Nanobody design against a bacterial ribonuclease P protein component

The target, the protein component of bacterial ribonuclease P: MAPHNFPKAERIRERQEFTEIFNHARKTHSSHLILFRRSNSRQSARVGITASRKVGIAVVRNRIKRLIREYYRHHKADFISGFDYSLVVKKSFSRLSRSAAEDELKAILAKSLRSKSSIVA

The starting nanobody, numbered sequentially rather than by an antibody scheme: QVQLQESGGGLVQAGGSLRLSCAASGNISTLPPSGWYRQAPGKEREFVAAILSGGITTYADSVKGRFTISRDNAKNTVYLQMNSLKPEDTAVYYCASFAKGYWGQGTQVTVSS

The predicted pose of the binder on its target:
């Protein structure tokens, strides 16, 4: 069973890393999220979360980040090793129930696999 | 290392069915997220179907309702059940692990009219 943690090594933290991913990653849209996914040279997946002030006040943004981090901790197998995932939260995500938010995360992860370059030799 | 081997391809008449298998071998404790892609002559490789570890599936629009992806974790095998086959489905079908660098060698599917 995979661990239910979110260690430092699995986090995208630096501003320049977010910028690099934004400029060069594959982009997948859903109703409530944008996913930027890019191969990395690491042995694990990494996850970053962007919830701008347009999404809501700090309490709302922190709740969203907590929900997404909790999702990652329990669904690590669906985050492909060797890829960086940057999730940009749309304002409309803040209105979702927990179950609807989790369904949205599952859906955008599955949708991201439709790209021709989802697997690189 | 992980190795992927496709099987089950062949020649079938339009309207028929085939079941493709993709067996994963090597140092595997759990079956990773997996999928099928296909490439027709003169065309780019295109997505067909994928299944995540939690069982969530997604399909290309052109195959929805006709193809079903599934997996057997005990056998480390992913399946693609292809029903109501059309000549347009003719292609080499590749199994893929979404872990970096893992593709099968491909299996030919030919659908005659």
């Amino acid at each position: 069973m995979a661990p239910h943690n979110f260690p430092k090594a699995e986090r995208i933290r630096e501003r320049q890393e977010f910028t690099e991913i934004f400029n060069h990653a594959r982009k997948t849209h859903s109703s409530h999220l944008i996913l930027f996914r890019r191969s990395n040279s690491r042995q694990s997946a990494r996850v970053g979360i962007t919830a701008s002030r347009k999404v809501g006040i700090a309490v709302v943004r922190n709740r969203i980040k907590r929900l997404i981090r909790e999702y990652y901790r329990h669904h690590k197998a669906d985050f492909i090793s060797g890829f960086d995932y940057s999730l940009v939260v749309k304002k409309s995500f803040s209105r979702l129930s927990r179950s609807a938010a989790e369904d949205e995360l599952k859906a955008i992860l599955a949708k991201s696999l439709r790209s021709k370059s989802s697997i690189v030799a | 290392q992980v190795q992927l081997q496709e099987s089950g391809g062949g020649l079938v008449q339009a309207g028929g069915s085939l079941r493709l298998s993709c067996a994963a071998s090597g140092n595997i404790s759990t079956l990773p997220p997996s999928g099928w892609y296909r490439q027709a002559p003169g065309k780019e490789r295109e997505f067909v179907a994928a299944i995540l570890s939690g069982g969530i599936t997604t399909y290309a629009d052109s195959v929805k309702g006709r193809f079903t992806i599934s997996r057997d974790n005990a056998k480390n095998t992913v399946y693609l059940q292809m029903n109501s086959l059309k000549p347009e489905d003719t292609a080499v079908y590749y199994c893929a692990s979404f872990a970096k660098g893992y593709w099968g060698q491909g299996t030919q599917v030919t659908v005659s009219s």

All structures and binding effects described here were computed, not measured in the laboratory.

1. T58Y changed a CDR2 threonine resting on target Ala110, and A99L a CDR3 alanine that grazed target Ile80. Set against the starting design, our reference, this variant was predicted to bind far more weakly. It had no reliable placement on the target. Both side chains grew, so crowding was plausible, but neither could be singled out.

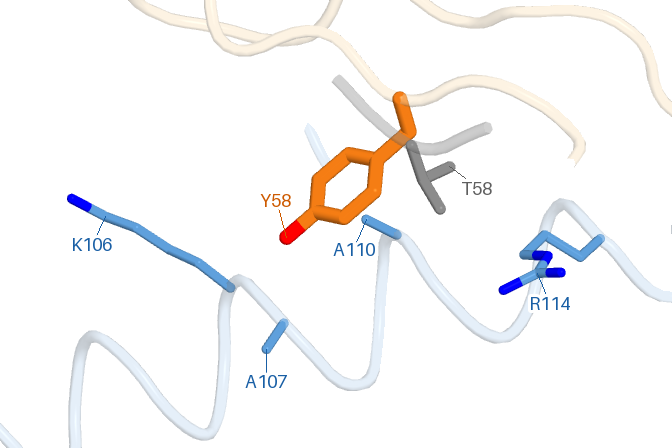
T58Y near target Ala110 and Arg114, with the old side chain gray, the new one orange and target residues blue. Throughout, dashed lines are the polar contacts of just the one model drawn; the text follows the consensus of the predictions, so the two can differ.

2. Y59S replaced a CDR2 tyrosine that brushed target Arg114, and A96Y a CDR3 alanine lying against target Ile119. The predicted result was a large improvement, and both mutations entered the reference. Ser59 remained peripheral, while Tyr96 kept the Ile119 contact and hydrogen-bonded to the backbone of target Val120. That reach to the target's C-terminal tail was the likelier explanation, although the mutations were not separated.

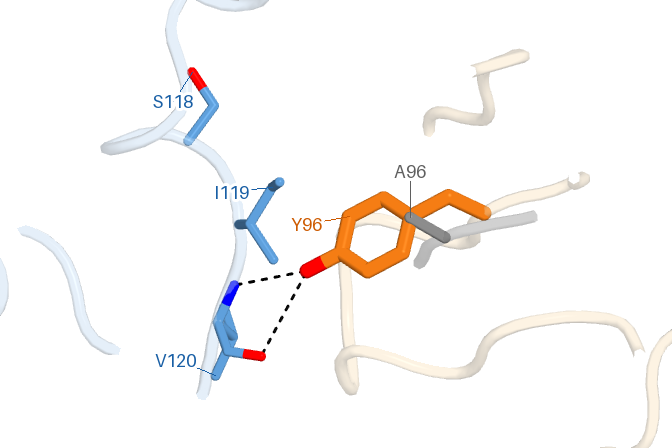
A96Y beside target Ser118, Ile119 and Val120.

3. A50V enlarged a CDR2 alanine touching target Leu113, and Y96N removed the tyrosine that engaged target Ile119 and Val120. As a variant of the reference, the pair was a far weaker predicted binder. Both hydrophobic target residues Leu113 and Ile119 stayed in contact, but Asn96 missed the Val120 bond, probably being too short. Despite new contacts elsewhere, binder Asp61 also lost its salt bridge to target Arg114.

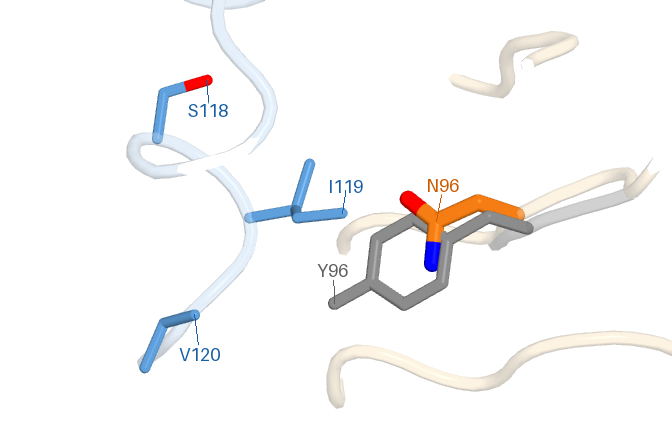
Y96N beside target Ser118, Ile119 and Val120.

4. L52F altered a CDR2 leucine seated against target Asp78 and Ala110. Compared with the reference, the variant was expected to bind far more weakly, and no dependable complex emerged. Since the side chain stayed hydrophobic, shape was the likely problem: a rigid ring may not have fitted where leucine did.

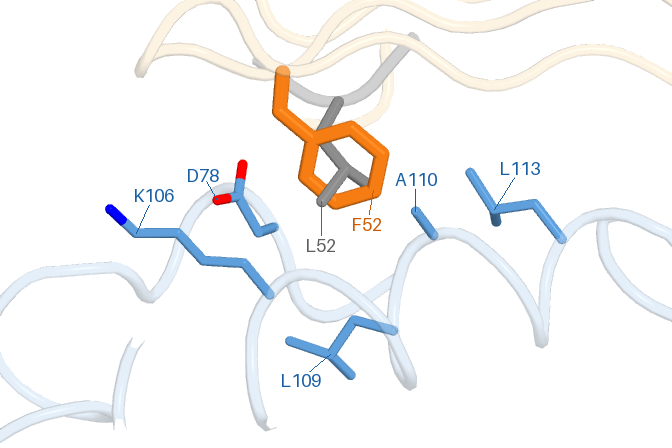
L52F among target Asp78, Lys106, Leu109, Ala110 and Leu113.

5. I56V shortened a CDR2 residue lying on target Lys106, and F98Y added a hydroxyl to the CDR3 ring contacting target Ile80, Leu113 and Ser118. The computed outcome was an improvement, and both were carried forward. Each kept its partners, and the gains appeared elsewhere: binder Leu52 reached target Lys106, the Ser59 backbone hydrogen-bonded to target Arg114, and binder Trp103 bonded to the target's Val120 backbone. This suggested a better overall seating, attributable to neither mutation alone.

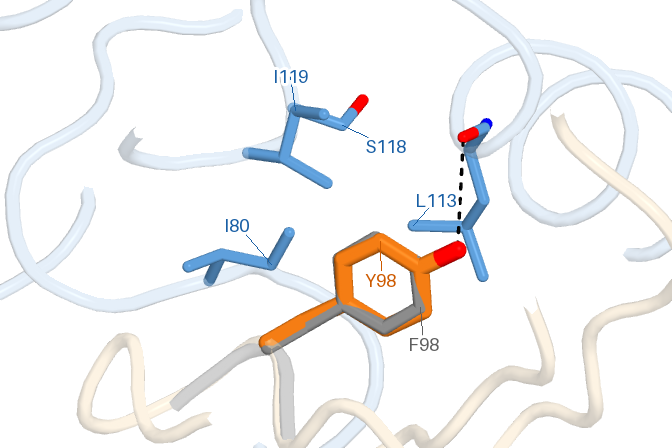
F98Y among target Ile80, Leu113, Ser118 and Ile119.

6. G101V put a side chain on a CDR3 glycine that only skimmed target Val120. It made a weaker predicted binder than the reference. Val101 did settle against Val120, and binder Tyr98 reached target Ile119, but the Ser59 bond to target Arg114 disappeared. Valine may have restricted the loop enough to outweigh the added packing.

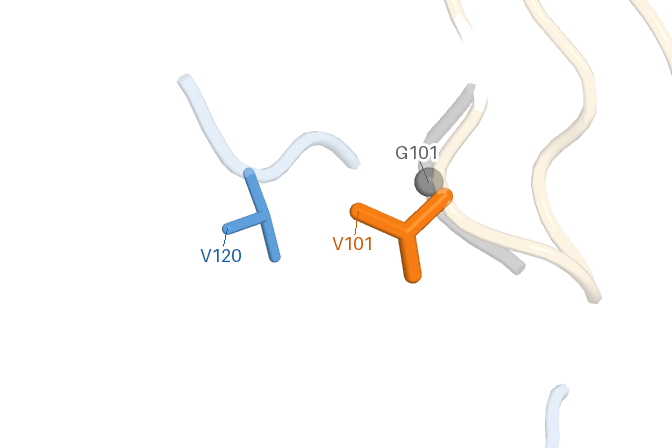
G101V next to target Val120.

7. L52V shortened the leucine that now spanned target Asp78, Lys106, Leu109, Ala110 and Leu113, while Y98F took the hydroxyl off the ring facing target Ile80, Leu113 and Ser118. Against the reference, this variant was modelled as far weaker. Phe98 kept its partners, but Val52 held only Asp78 and Ala110, and binder Trp103 lost its bond to target Val120. An underfilled site at 52 seemed likely, though the reversion at 98 could have contributed.

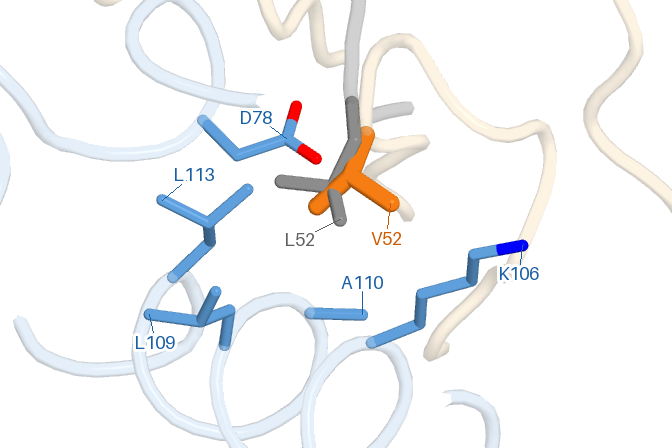
L52V among target Asp78, Lys106, Leu109, Ala110 and Leu113.

8. A50E and Y96D placed carboxylates where the binder met target Leu113 and the Ile119–Val120 tail, respectively. The prediction was a large setback, with no trustworthy binding geometry. Although the target was rich in basic residues, these patches were hydrophobic and probably could not repay the cost of desolvating a charge.

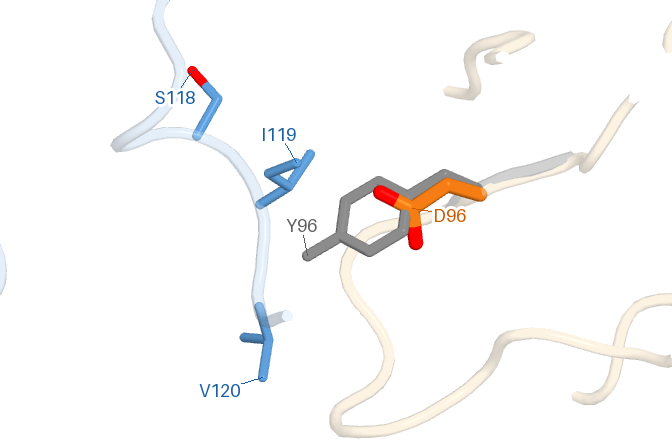
Y96D near target Ser118, Ile119 and Val120, with the variant laid onto the reference pose.

9. L52G removed the side chain bridging target Asp78 and the Lys106–Leu113 stretch of helix, and S59L replaced the serine whose backbone bonded to target Arg114. The pair was computed to bind far more weakly than the reference. The nanobody adopted a different pose, with Gly52 just brushing target Ile80 and Ser81, and Leu59 making no consistent contact. Losing Leu52 as an anchor was a plausible cause, though it was not isolated.

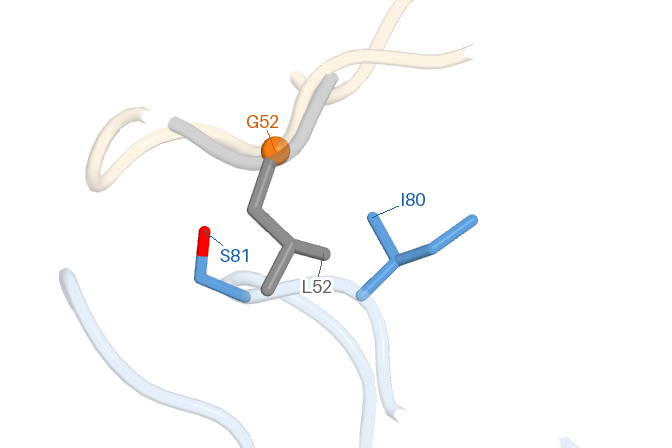
L52G near target Ile80 and Ser81, with the two binders superposed.

10. Y98L exchanged the ring lying against target Ile80, Leu113 and Ser118 for an aliphatic side chain. Set against the reference, it was a far weaker predicted binder. Leu98 kept Ile80 and Leu113 but traded Ser118 for target Asp78. Binder Ala99 gained contacts with target Ala77 and Ser81, while Ala50 left target Leu113 and Tyr96 lost its bond to target Val120. The ring apparently helped hold the wider interface in register.

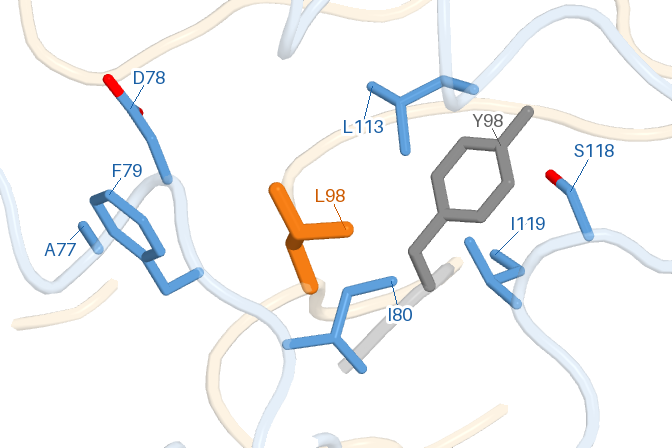
Y98L among target Asp78, Ile80, Leu113 and Ser118.

11. S53P changed a CDR2 serine whose backbone bonded to target Asp78, and Y96A removed the ring engaging target Ile119 and Val120. The computed result was a setback. Pro53 rested against target Ala77 and Asp78 but, lacking an amide hydrogen, made no such bond. Ala96 had no lasting contact, and binder Trp103 also let go of Val120. Either site could have accounted for the decline.

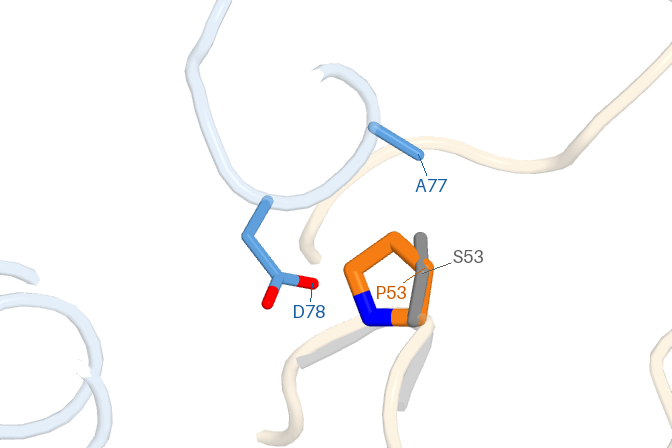
S53P beside target Ala77 and Asp78.

12. G54V added a side chain to a CDR2 glycine that lightly touched target Asp78. The variant was a stronger predicted binder and became the reference. Val54 nestled against target His75, Asp78 and Lys106, and its backbone hydrogen-bonded to Asp78. It probably filled unused space while steadying the loop against the aspartate.

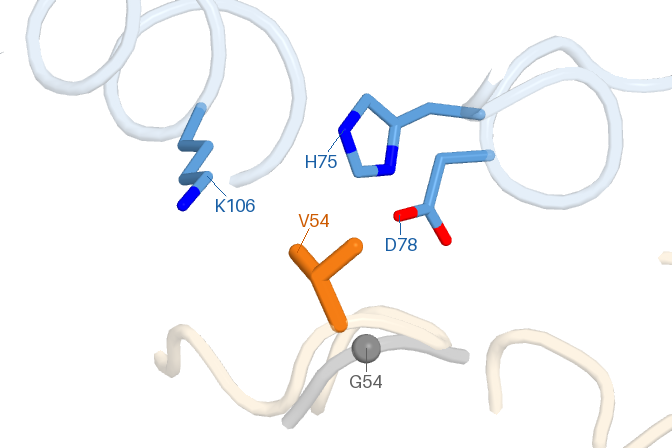
G54V among target His75, Asp78 and Lys106.

13. S53E and S59G replaced the serines whose backbones bonded to target Asp78 and Arg114, respectively. This variant was predicted to bind about as well as the reference, which was retained. Both bonds survived, as main-chain interactions can. Glu53 gained contact with target Ala77 but brought its charge close to Asp78, and those effects may have cancelled.

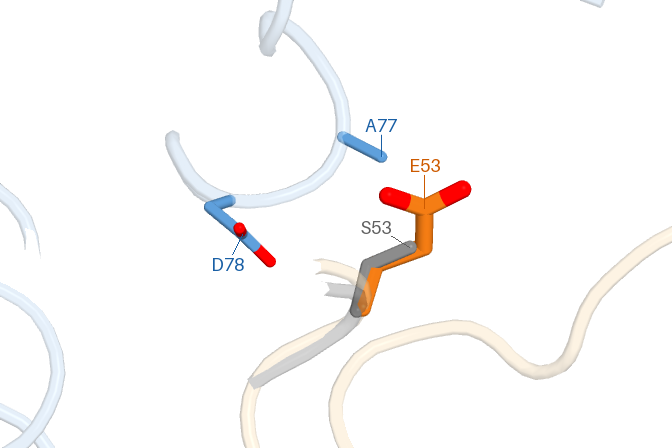
S53E beside target Ala77 and Asp78.

14. L52R replaced the leucine between target Asp78 and the Leu109–Leu113 surface, and Y96R the tyrosine at target Ile119 and Val120. The modelled outcome was a large setback, without a credible docking position. Asp78 might have offered Arg52 a partner, but both sites were substantially nonpolar, and target Lys106 could have repelled that arginine.

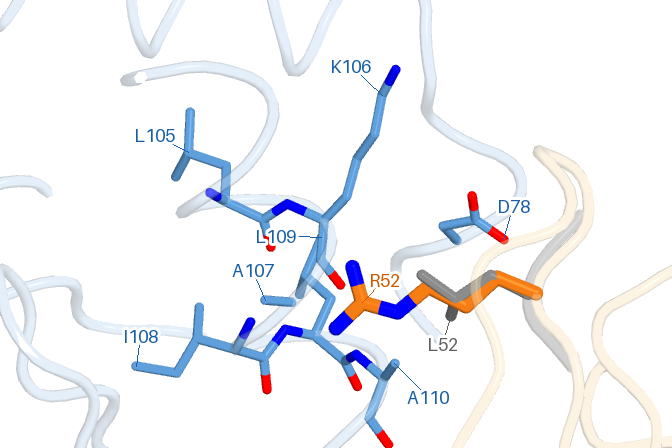
L52R near target Asp78, Lys106, Leu109 and Ala110, with the variant laid onto the reference pose.

15. P33R changed a CDR1 proline touching target Ala77, and V56R the valine against target Lys106. Relative to the reference, the pair was expected to bind far more weakly. No reliable complex formed. Repulsion from the basic target surface or loss of proline's backbone constraint could each have been responsible.

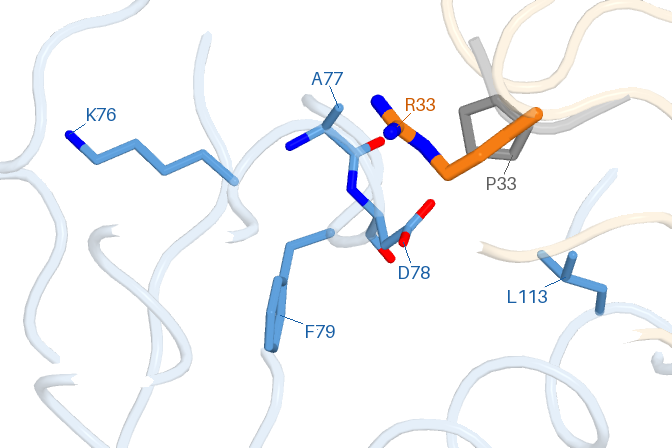
P33R near target Lys76, Ala77 and Asp78, with the variant laid onto the reference pose.

16. A50W and S59W put tryptophans in place of the small residues meeting target Leu113 and Arg114, respectively. The variant was a far weaker predicted binder than the reference, and its placement was uncertain. Since alanine already reached Leu113, there was probably little room for an indole at 50, although Trp59 may also have interfered.

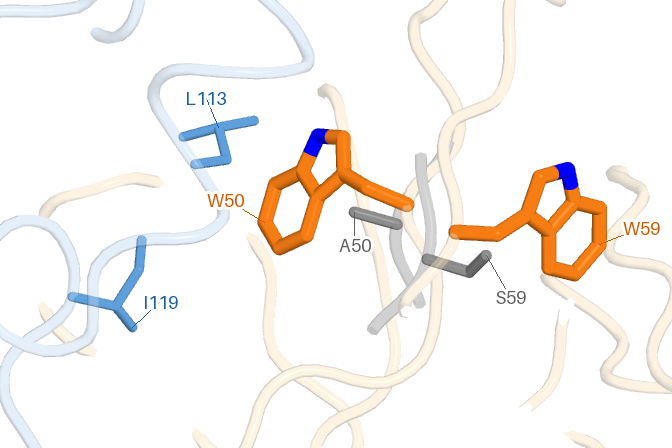
A50W and S59W, with target Leu113 and Ile119.

17. T58I replaced the threonine against target Ala110 and Arg114, and Y98L again removed the ring at target Ile80, Leu113 and Ser118. The prediction was a large setback, with no convincing pose. Y98L had been very damaging alone, so this said little about Ile58 except that it provided no rescue.

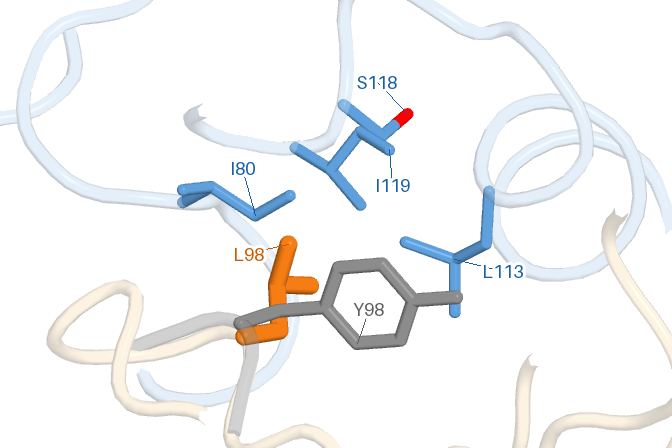
Y98L near target Ile80, Leu113 and Ser118, with the variant laid onto the reference pose.

18. Y98E put a carboxylate at that same site among target Ile80, Leu113 and Ser118. It was computed to bind far more weakly than the reference. Glu98 retained Ile80 and Leu113 but lost Ser118, and binder Tyr96 disengaged from target Ile119 and Val120. The resemblance to Y98L pointed to the missing ring, with charge beside hydrophobic residues a possible further cost.

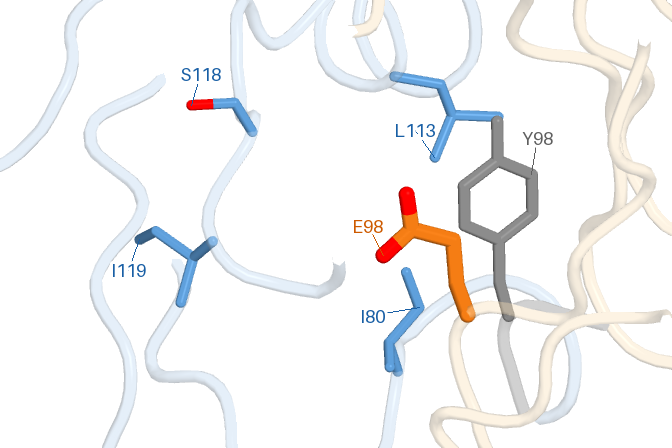
Y98E among target Ile80, Leu113, Ser118 and Ile119.

19. L31I changed a CDR1 leucine that had no consistent contact with the target. Predicted binding was about equal to that of the reference, and the mutation was not kept. Ile31 likewise stayed clear of the target, which presumably explained the indifference.

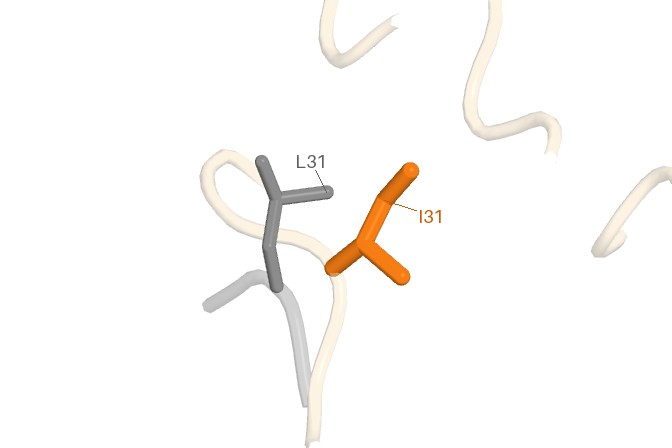
L31I, with no target residue close enough to be drawn.

The best design was variant 12, carrying G54V, I56V, Y59S, A96Y and F98Y. It had a confidently modelled interface and far stronger predicted binding than the start.

Its sequence: QVQLQESGGGLVQAGGSLRLSCAASGNISTLPPSGWYRQAPGKEREFVAAILSVGVTTSADSVKGRFTISRDNAKNTVYLQMNSLKPEDTAVYYCYSYAKGYWGQGTQVTVSS

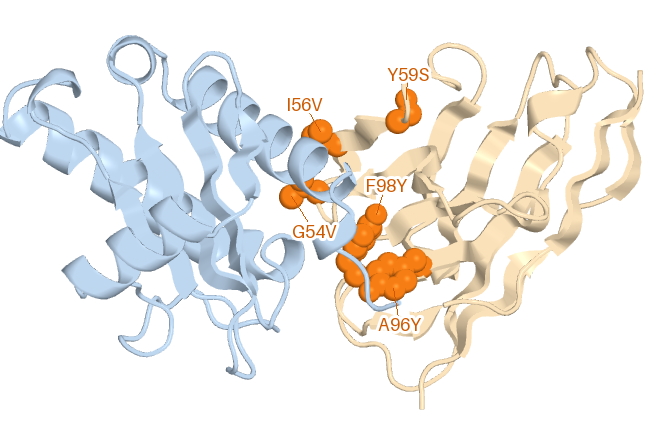
The final complex, with the target pale blue, the binder pale orange and side chains that differ from the start as orange spheres.

Overall, the predictions favored closely fitted, uncharged side chains across the target's Lys106–Arg114 helix, its Asp78–Ile80 segment and its C-terminal tail. In CDR2, that meant leucine at 52, valine at 54, and backbone hydrogen bonds from 53 and 54 to target Asp78. In CDR3, it meant an aromatic ring at 98 against target Ile80 and Leu113, and tyrosine at 96 to cover target Ile119 and reach the Val120 backbone, supported by framework Tyr37 and Trp103. Small residues at 50, 56, 58 and 59 accompanied the best predicted binding, though none was tested alone. Charge pairing came from framework Glu44 and Asp61, opposite target Lys116 and Arg114.

The predictions disfavored changing the size of Leu52, removing the ring at 98, putting valine in place of Gly101, and combinations that brought bulk to 50 or charge to the hydrophobic patches. An added contact was not enough on its own: the favored changes extended the interface while preserving the existing packing and backbone bonds.